# Design review: a minibinder against Rof

The binder covers a patch of Rof, a transcriptional antiterminator from Gammaproteobacteria, where a helix lies beside a stretch of β-sheet. Nonpolar side chains are exposed there among acidic and basic ones.

Target sequence: MTDDYRPVACSQHEAYEYAVLRQSMLDLNWHDEGGNRCRARVVPIDVVTRDRAEYLVVKQEDKVIRSIRLDRIIEAREVAGGEGQLDR

Starting design, 90 residues: GREERERELSRRVAEALRRRDEEEVERAVREALELYGFGRYSEEDVEEAVEEVVGKLLARARRLLRLKPSEILEYVRYVARNALEALEAR

All structures and outcomes here are computed by a structural model, so they are plausible but untested.

The target helix presents Glu14, Glu17, Tyr18, Val20, Leu21 and Arg22, followed by Gln23 in a loop; the strands present Val43 through Val47 and Lys59. The binder meets them with its third and fourth helices. Every mutation is in the binder, and each mutant is built on the running best and compared with it.

## 1. Arg60Lys, Tyr75Phe

This mutant scores far below the starting design. Originally, Arg60 on helix 3 forms a salt bridge with target Asp46, and Tyr75 on helix 4 rests against target Leu21. Although both mutations are conservative, the model cannot place the mutant reliably, so the cause is unclear.

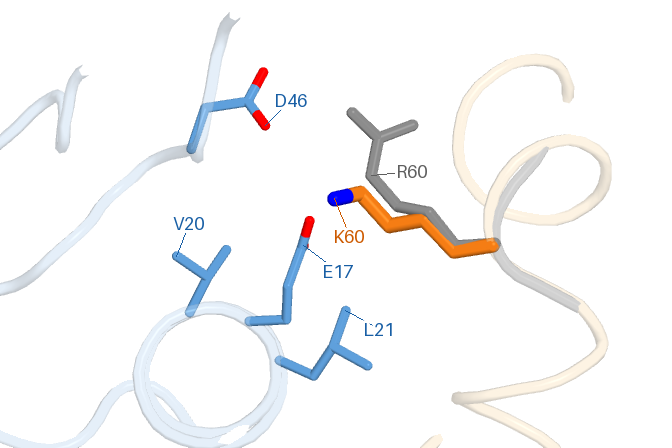
Arg60Lys overlaid on the earlier pose near target Asp46, with the old side chain gray, the new one orange and target residues blue. Throughout, dashed lines are the polar contacts of just the one model drawn; some don't hold up in repeat predictions, and the text doesn't count them.

## 2. Arg60Tyr, Arg63Leu, Tyr78Phe

Predicted affinity rises, and this mutant becomes the running best. Tyr60 replaces the salt bridge with hydrogen bonds to target Asp46 and the Val47 backbone, while lying against Glu17 and Leu21. On the same binder helix, Leu63 gives up arginine's salt bridges to target Glu14 and Glu17 but still touches both, plus Tyr18 and Leu21. On helix 4, Phe78 loses a hydrogen bond to the target's Pro44 backbone and stays against Gln23, Val43 and Ile45.

Better burial of target Leu21 may outweigh the lost polar contacts, though no single mutation can take the credit.

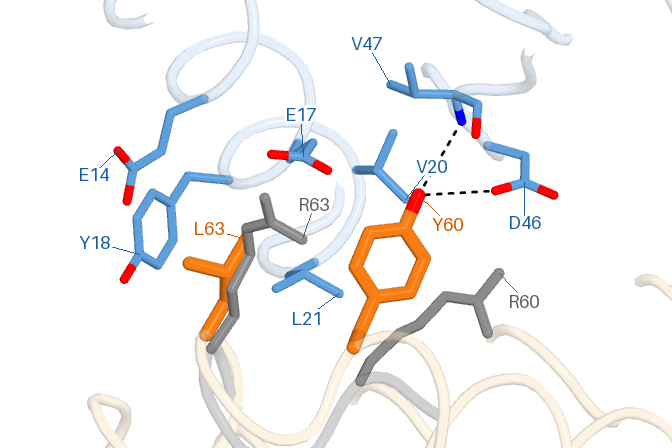
Arg63Leu and Arg60Tyr beside target Glu17, Tyr18, Leu21 and Asp46.

## 3. Tyr60Ile, Glu71Trp, Phe78Trp

The mutant is far inferior by the score, and its position on the target is uncertain. Isoleucine cannot make Tyr60's side-chain hydrogen bonds, and tryptophan cannot replace the salt bridge from Glu71, on helix 4, to target Arg22. The larger ring at binder position 78 may also fit poorly.

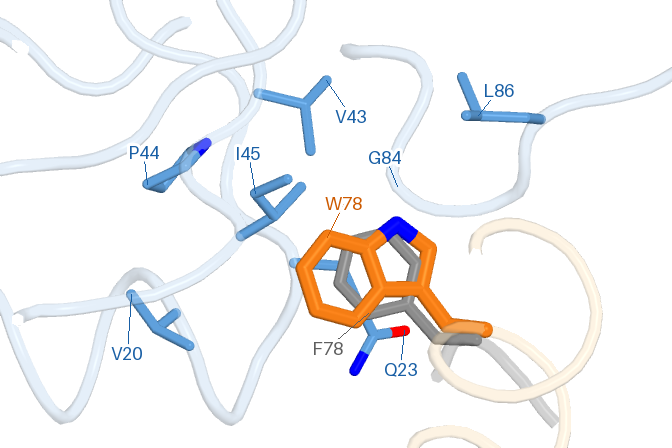
Phe78Trp overlaid on the earlier pose near target Gln23, Val43 and Ile45.

## 4. Leu63Lys, Phe78Ile

Predicted affinity falls sharply, and no dependable complex emerges. Lysine brings a charge where Leu63 covers target Tyr18 and Leu21, while isoleucine removes the flat ring lying on target Val43 and Ile45. Either could disturb the packing.

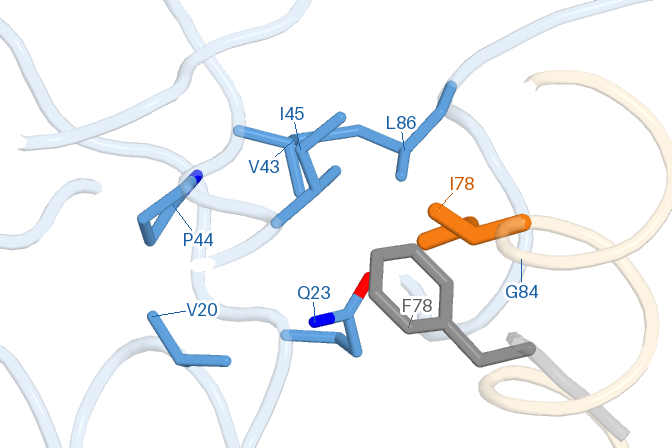
Phe78Ile beside target Gln23, Val43 and Ile45.

## 5. Lys56Glu, Phe78His

This pair scores far below the running best, with no trustworthy placement. Lys56, on helix 3, forms a salt bridge with target Asp46, so glutamate probably turns attraction into repulsion. Histidine keeps a ring at binder position 78 but may be too polar for target Val43 and Ile45.

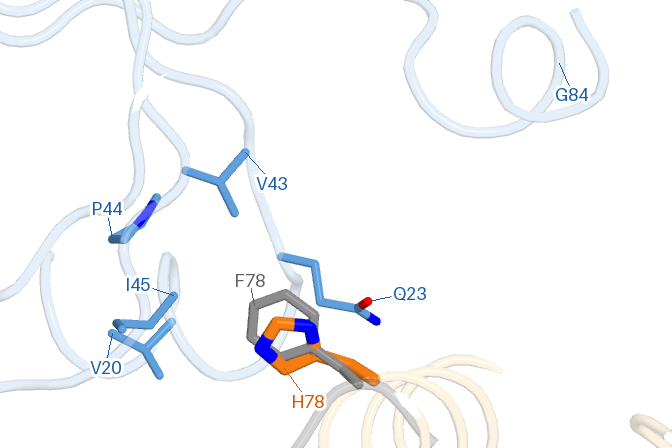
Phe78His facing target Gln23, Val43 and Ile45.

## 6. Tyr75Leu, Phe78Tyr

Predicted affinity is much lower, and the binding geometry is unresolved. Tyr78 fits in the starting design, so suspicion leans toward the loss of Tyr75's ring from target Leu21, but the two effects are not separated.

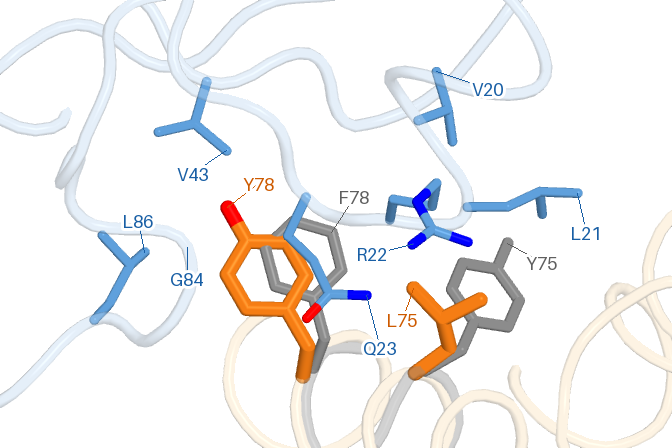
Phe78Tyr and Tyr75Leu overlaid on the earlier pose near target Leu21, Gln23 and Val43.

## 7. Lys56Tyr, Arg66Leu

By the score, this mutant is greatly inferior. Tyr56 still touches target Asp46, but a hydrogen bond replaces the salt bridge. Leu66, near the end of helix 3, loses arginine's bridge to target Glu14 and only grazes Tyr18. Binder Arg62 picks up target Glu14, apparently without making up for two lost positive charges on this acidic flank.

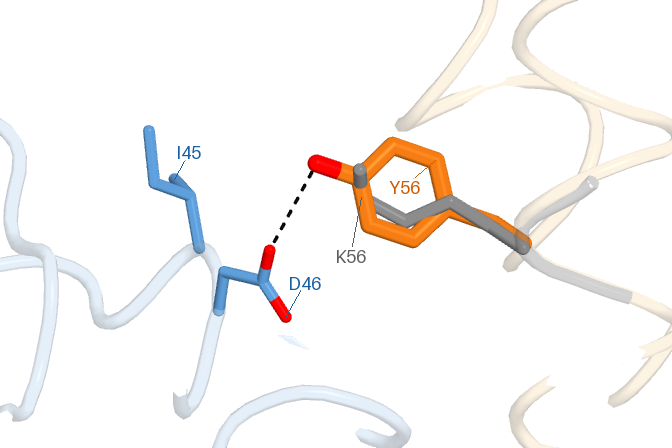
Lys56Tyr beside target Ile45 and Asp46.

## 8. Lys56Phe, Tyr75Leu

Predicted affinity falls steeply, and the model settles on no clear arrangement. Phenylalanine cannot form Lys56's salt bridge with target Asp46, and leucine again removes the aromatic ring beside target Leu21. Both losses may contribute.

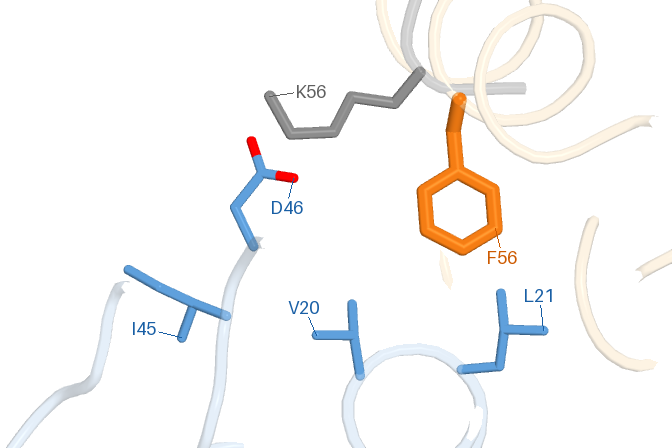
Lys56Phe near target Ile45 and Asp46.

## 9. Gly1Ser, Glu74Lys

This mutant scores above the running best, and both mutations are carried forward. Binder residue 1 has no lasting target contact in either form. On helix 4, Glu74 only brushes target Gln23, whereas Lys74 lies against it. That closer contact is a plausible explanation, although the lysine is not tested alone.

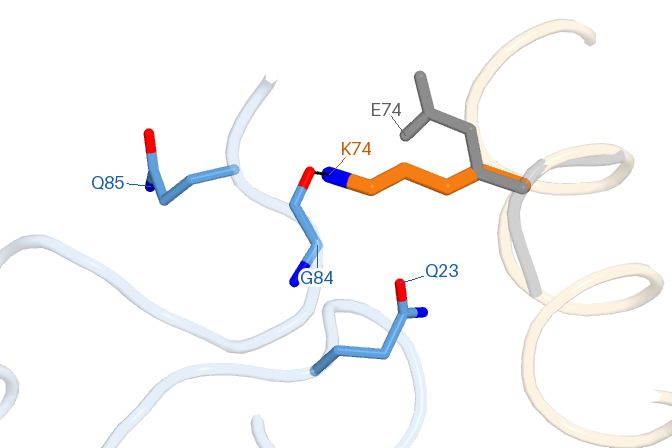
Glu74Lys near target Gln23, Gly84 and Gln85.

## 10. Tyr60Arg, Leu63Lys, Phe78Tyr

The result is far inferior by the score. Arg60 and Lys63 form salt bridges with target Asp46 and Glu17, respectively, but the hydrogen bond to the target's Val47 backbone disappears, as does binder Lys56's salt bridge. Tyr78 lacks phenylalanine's contact with target Ile45. New contacts from binder Arg66 and Leu67 evidently do not compensate.

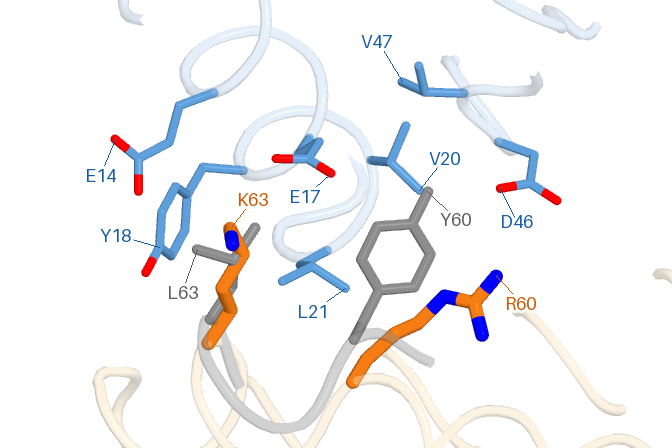
Leu63Lys and Tyr60Arg beside target Glu17, Leu21, Asp46 and Val47.

## 11. Tyr60Leu, Leu63His

Predicted affinity is far lower, and the mutant cannot be positioned with confidence. Leu60 has no hydroxyl to offer target Asp46 and Val47, and His63 may be too polar to cover target Tyr18 and Leu21 as leucine does.

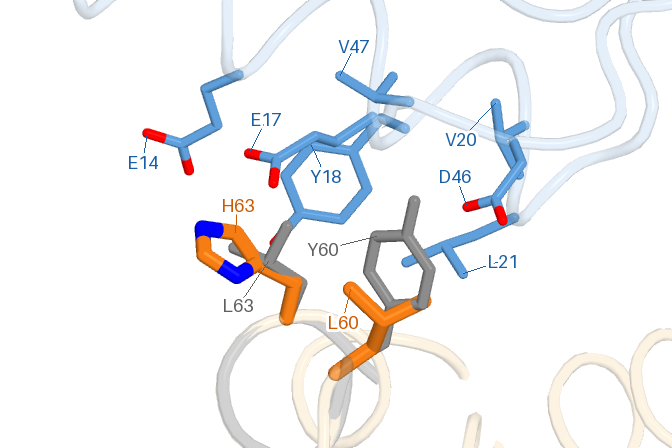
Leu63His and Tyr60Leu overlaid on the earlier pose near target Tyr18, Leu21 and Asp46.

## 12. Tyr60Arg, Lys74Glu, Arg81Glu

The mutant scores below the running best. Arg60 pairs with target Asp46 but lacks tyrosine's contacts with Glu17, Leu21 and Val47. Glu74 returns to a glancing contact with target Gln23, and binder residue 81 makes no persistent contact before or after. The first two mutations therefore offer the likelier explanation.

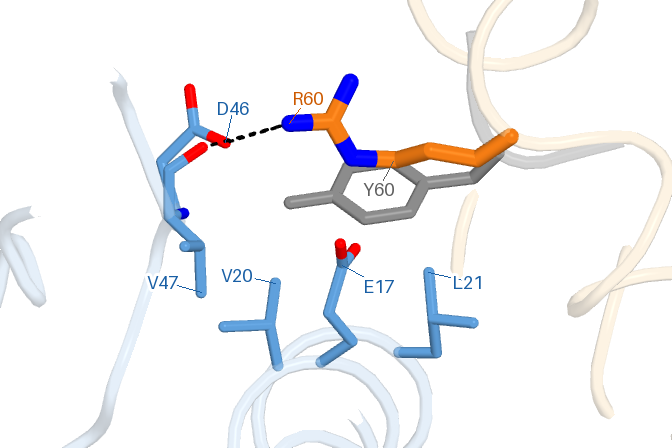
Tyr60Arg among target Glu17, Leu21, Asp46 and Val47.

## 13. Leu63Trp, Tyr75Asn

A large fall in predicted affinity follows, with no reliable model of the complex. Tryptophan may be too bulky for Leu63's place on the target helix. Small, polar asparagine probably cannot cover target Val20 and Leu21 as Tyr75 now does.

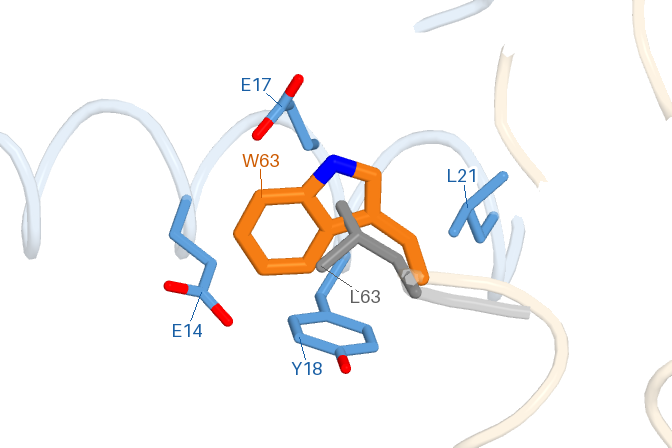
Leu63Trp overlaid on the earlier pose near target Glu14, Glu17, Tyr18 and Leu21.

## 14. Leu63Tyr, Arg66Ile

This pair is markedly inferior by the score. Tyr63 hydrogen-bonds to target Glu14 and still touches Tyr18 and Leu21, but loses Glu17. Ile66 forfeits the salt bridge to target Glu14 and scarcely reaches Tyr18. Binder Lys74 gains a backbone hydrogen bond with target Gln23, yet the unchanged Tyr60 loses its hydrogen bonds, suggesting that helix 3 has shifted.

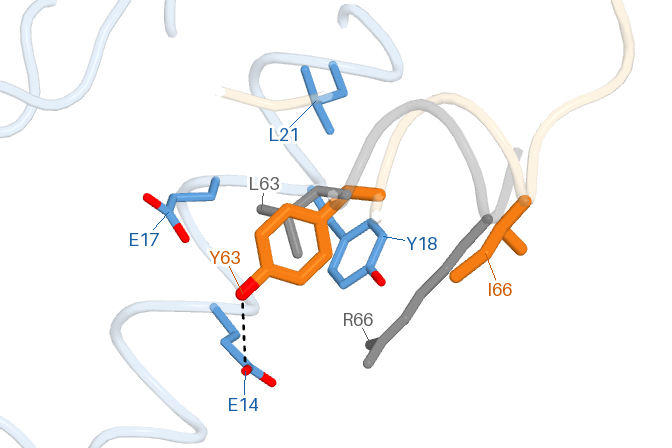
Leu63Tyr and Arg66Ile beside target Glu14, Glu17, Tyr18 and Leu21.

## 15. Leu63Lys, Glu71Lys, Glu85Lys

Predicted affinity is much lower. Lys63 keeps leucine's packing partners and adds salt bridges to target Glu14 and Glu17. However, the charge reversals on helix 4 remove the bridges from binder Glu71 to target Arg22 and from binder Glu85 to target Lys59. As in mutant 14, binder Lys74 gains a backbone hydrogen bond while Tyr60 loses its hydrogen bonds. The losses seem to dominate.

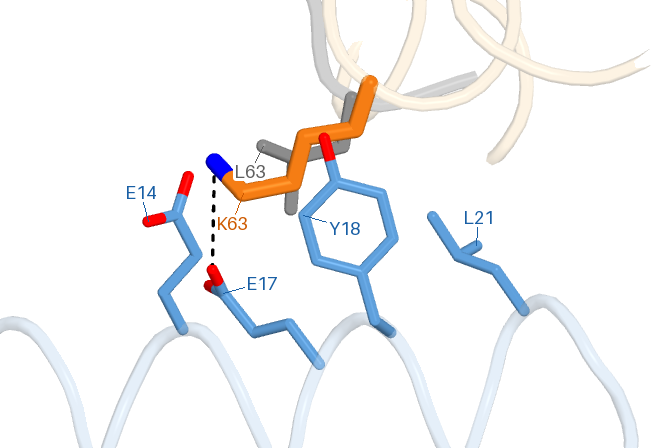
Leu63Lys facing target Glu14, Glu17, Tyr18 and Leu21.

## 16. Tyr60Arg, Leu63Phe, Phe78Leu

This mutant scores far below the running best, and its placement is in doubt. It removes Tyr60's hydroxyl, adds bulk against the target helix and takes the ring away from target Val43 and Ile45. Any of these could be responsible.

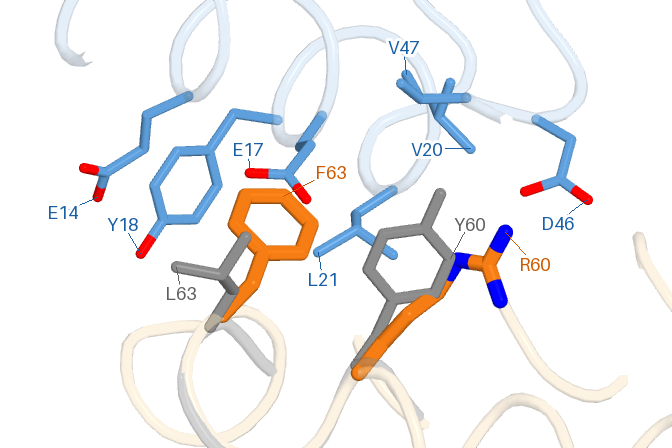
Tyr60Arg and Leu63Phe overlaid on the earlier pose near target Tyr18, Leu21 and Asp46.

## The overall best

Mutant 9 is the best design, with a confidently modelled interface and far higher predicted affinity than the start. It carries Gly1Ser, Arg60Tyr, Arg63Leu, Glu74Lys and Tyr78Phe.

Final sequence: SREERERELSRRVAEALRRRDEEEVERAVREALELYGFGRYSEEDVEEAVEEVVGKLLAYARLLLRLKPSEILKYVRFVARNALEALEAR

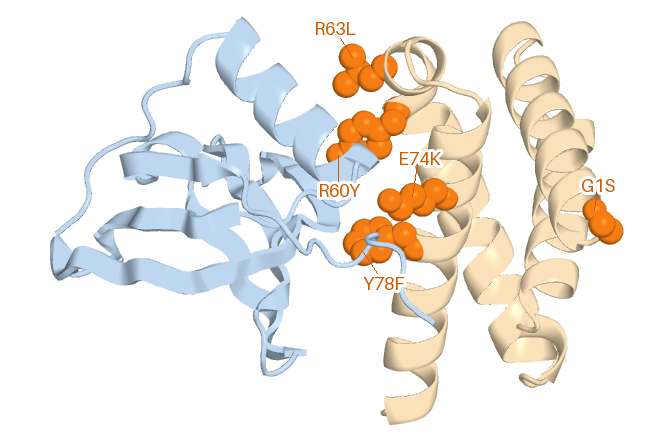
The final complex, with the target pale blue, the binder pale orange and side chains that differ from the start as orange spheres.

## What Rof wants from a binder

Because mutations always come in groups, preferences at single positions are inferences. The predictions favor a closely fitted, largely nonpolar core. Binder Tyr60, Leu63, Leu64 and Tyr75 surround target Leu21, binder Leu67 rests on target Tyr18, and binder Phe78 covers target Val43 and Ile45. Tyrosine appears to suit position 60 because it both packs against the target helix and hydrogen-bonds to the strand.

Around that core, they favor complementary charges: binder Lys56 and Arg66 opposite target Asp46 and Glu14, and binder Glu71 and Glu85 opposite target Arg22 and Lys59. Binder Lys74 may help beside target Gln23.

The predictions argue against removing those salt bridges, replacing Tyr60 or Tyr75, putting a ring or a charge at position 63, or exchanging Phe78 for an aliphatic, bulkier or more polar side chain.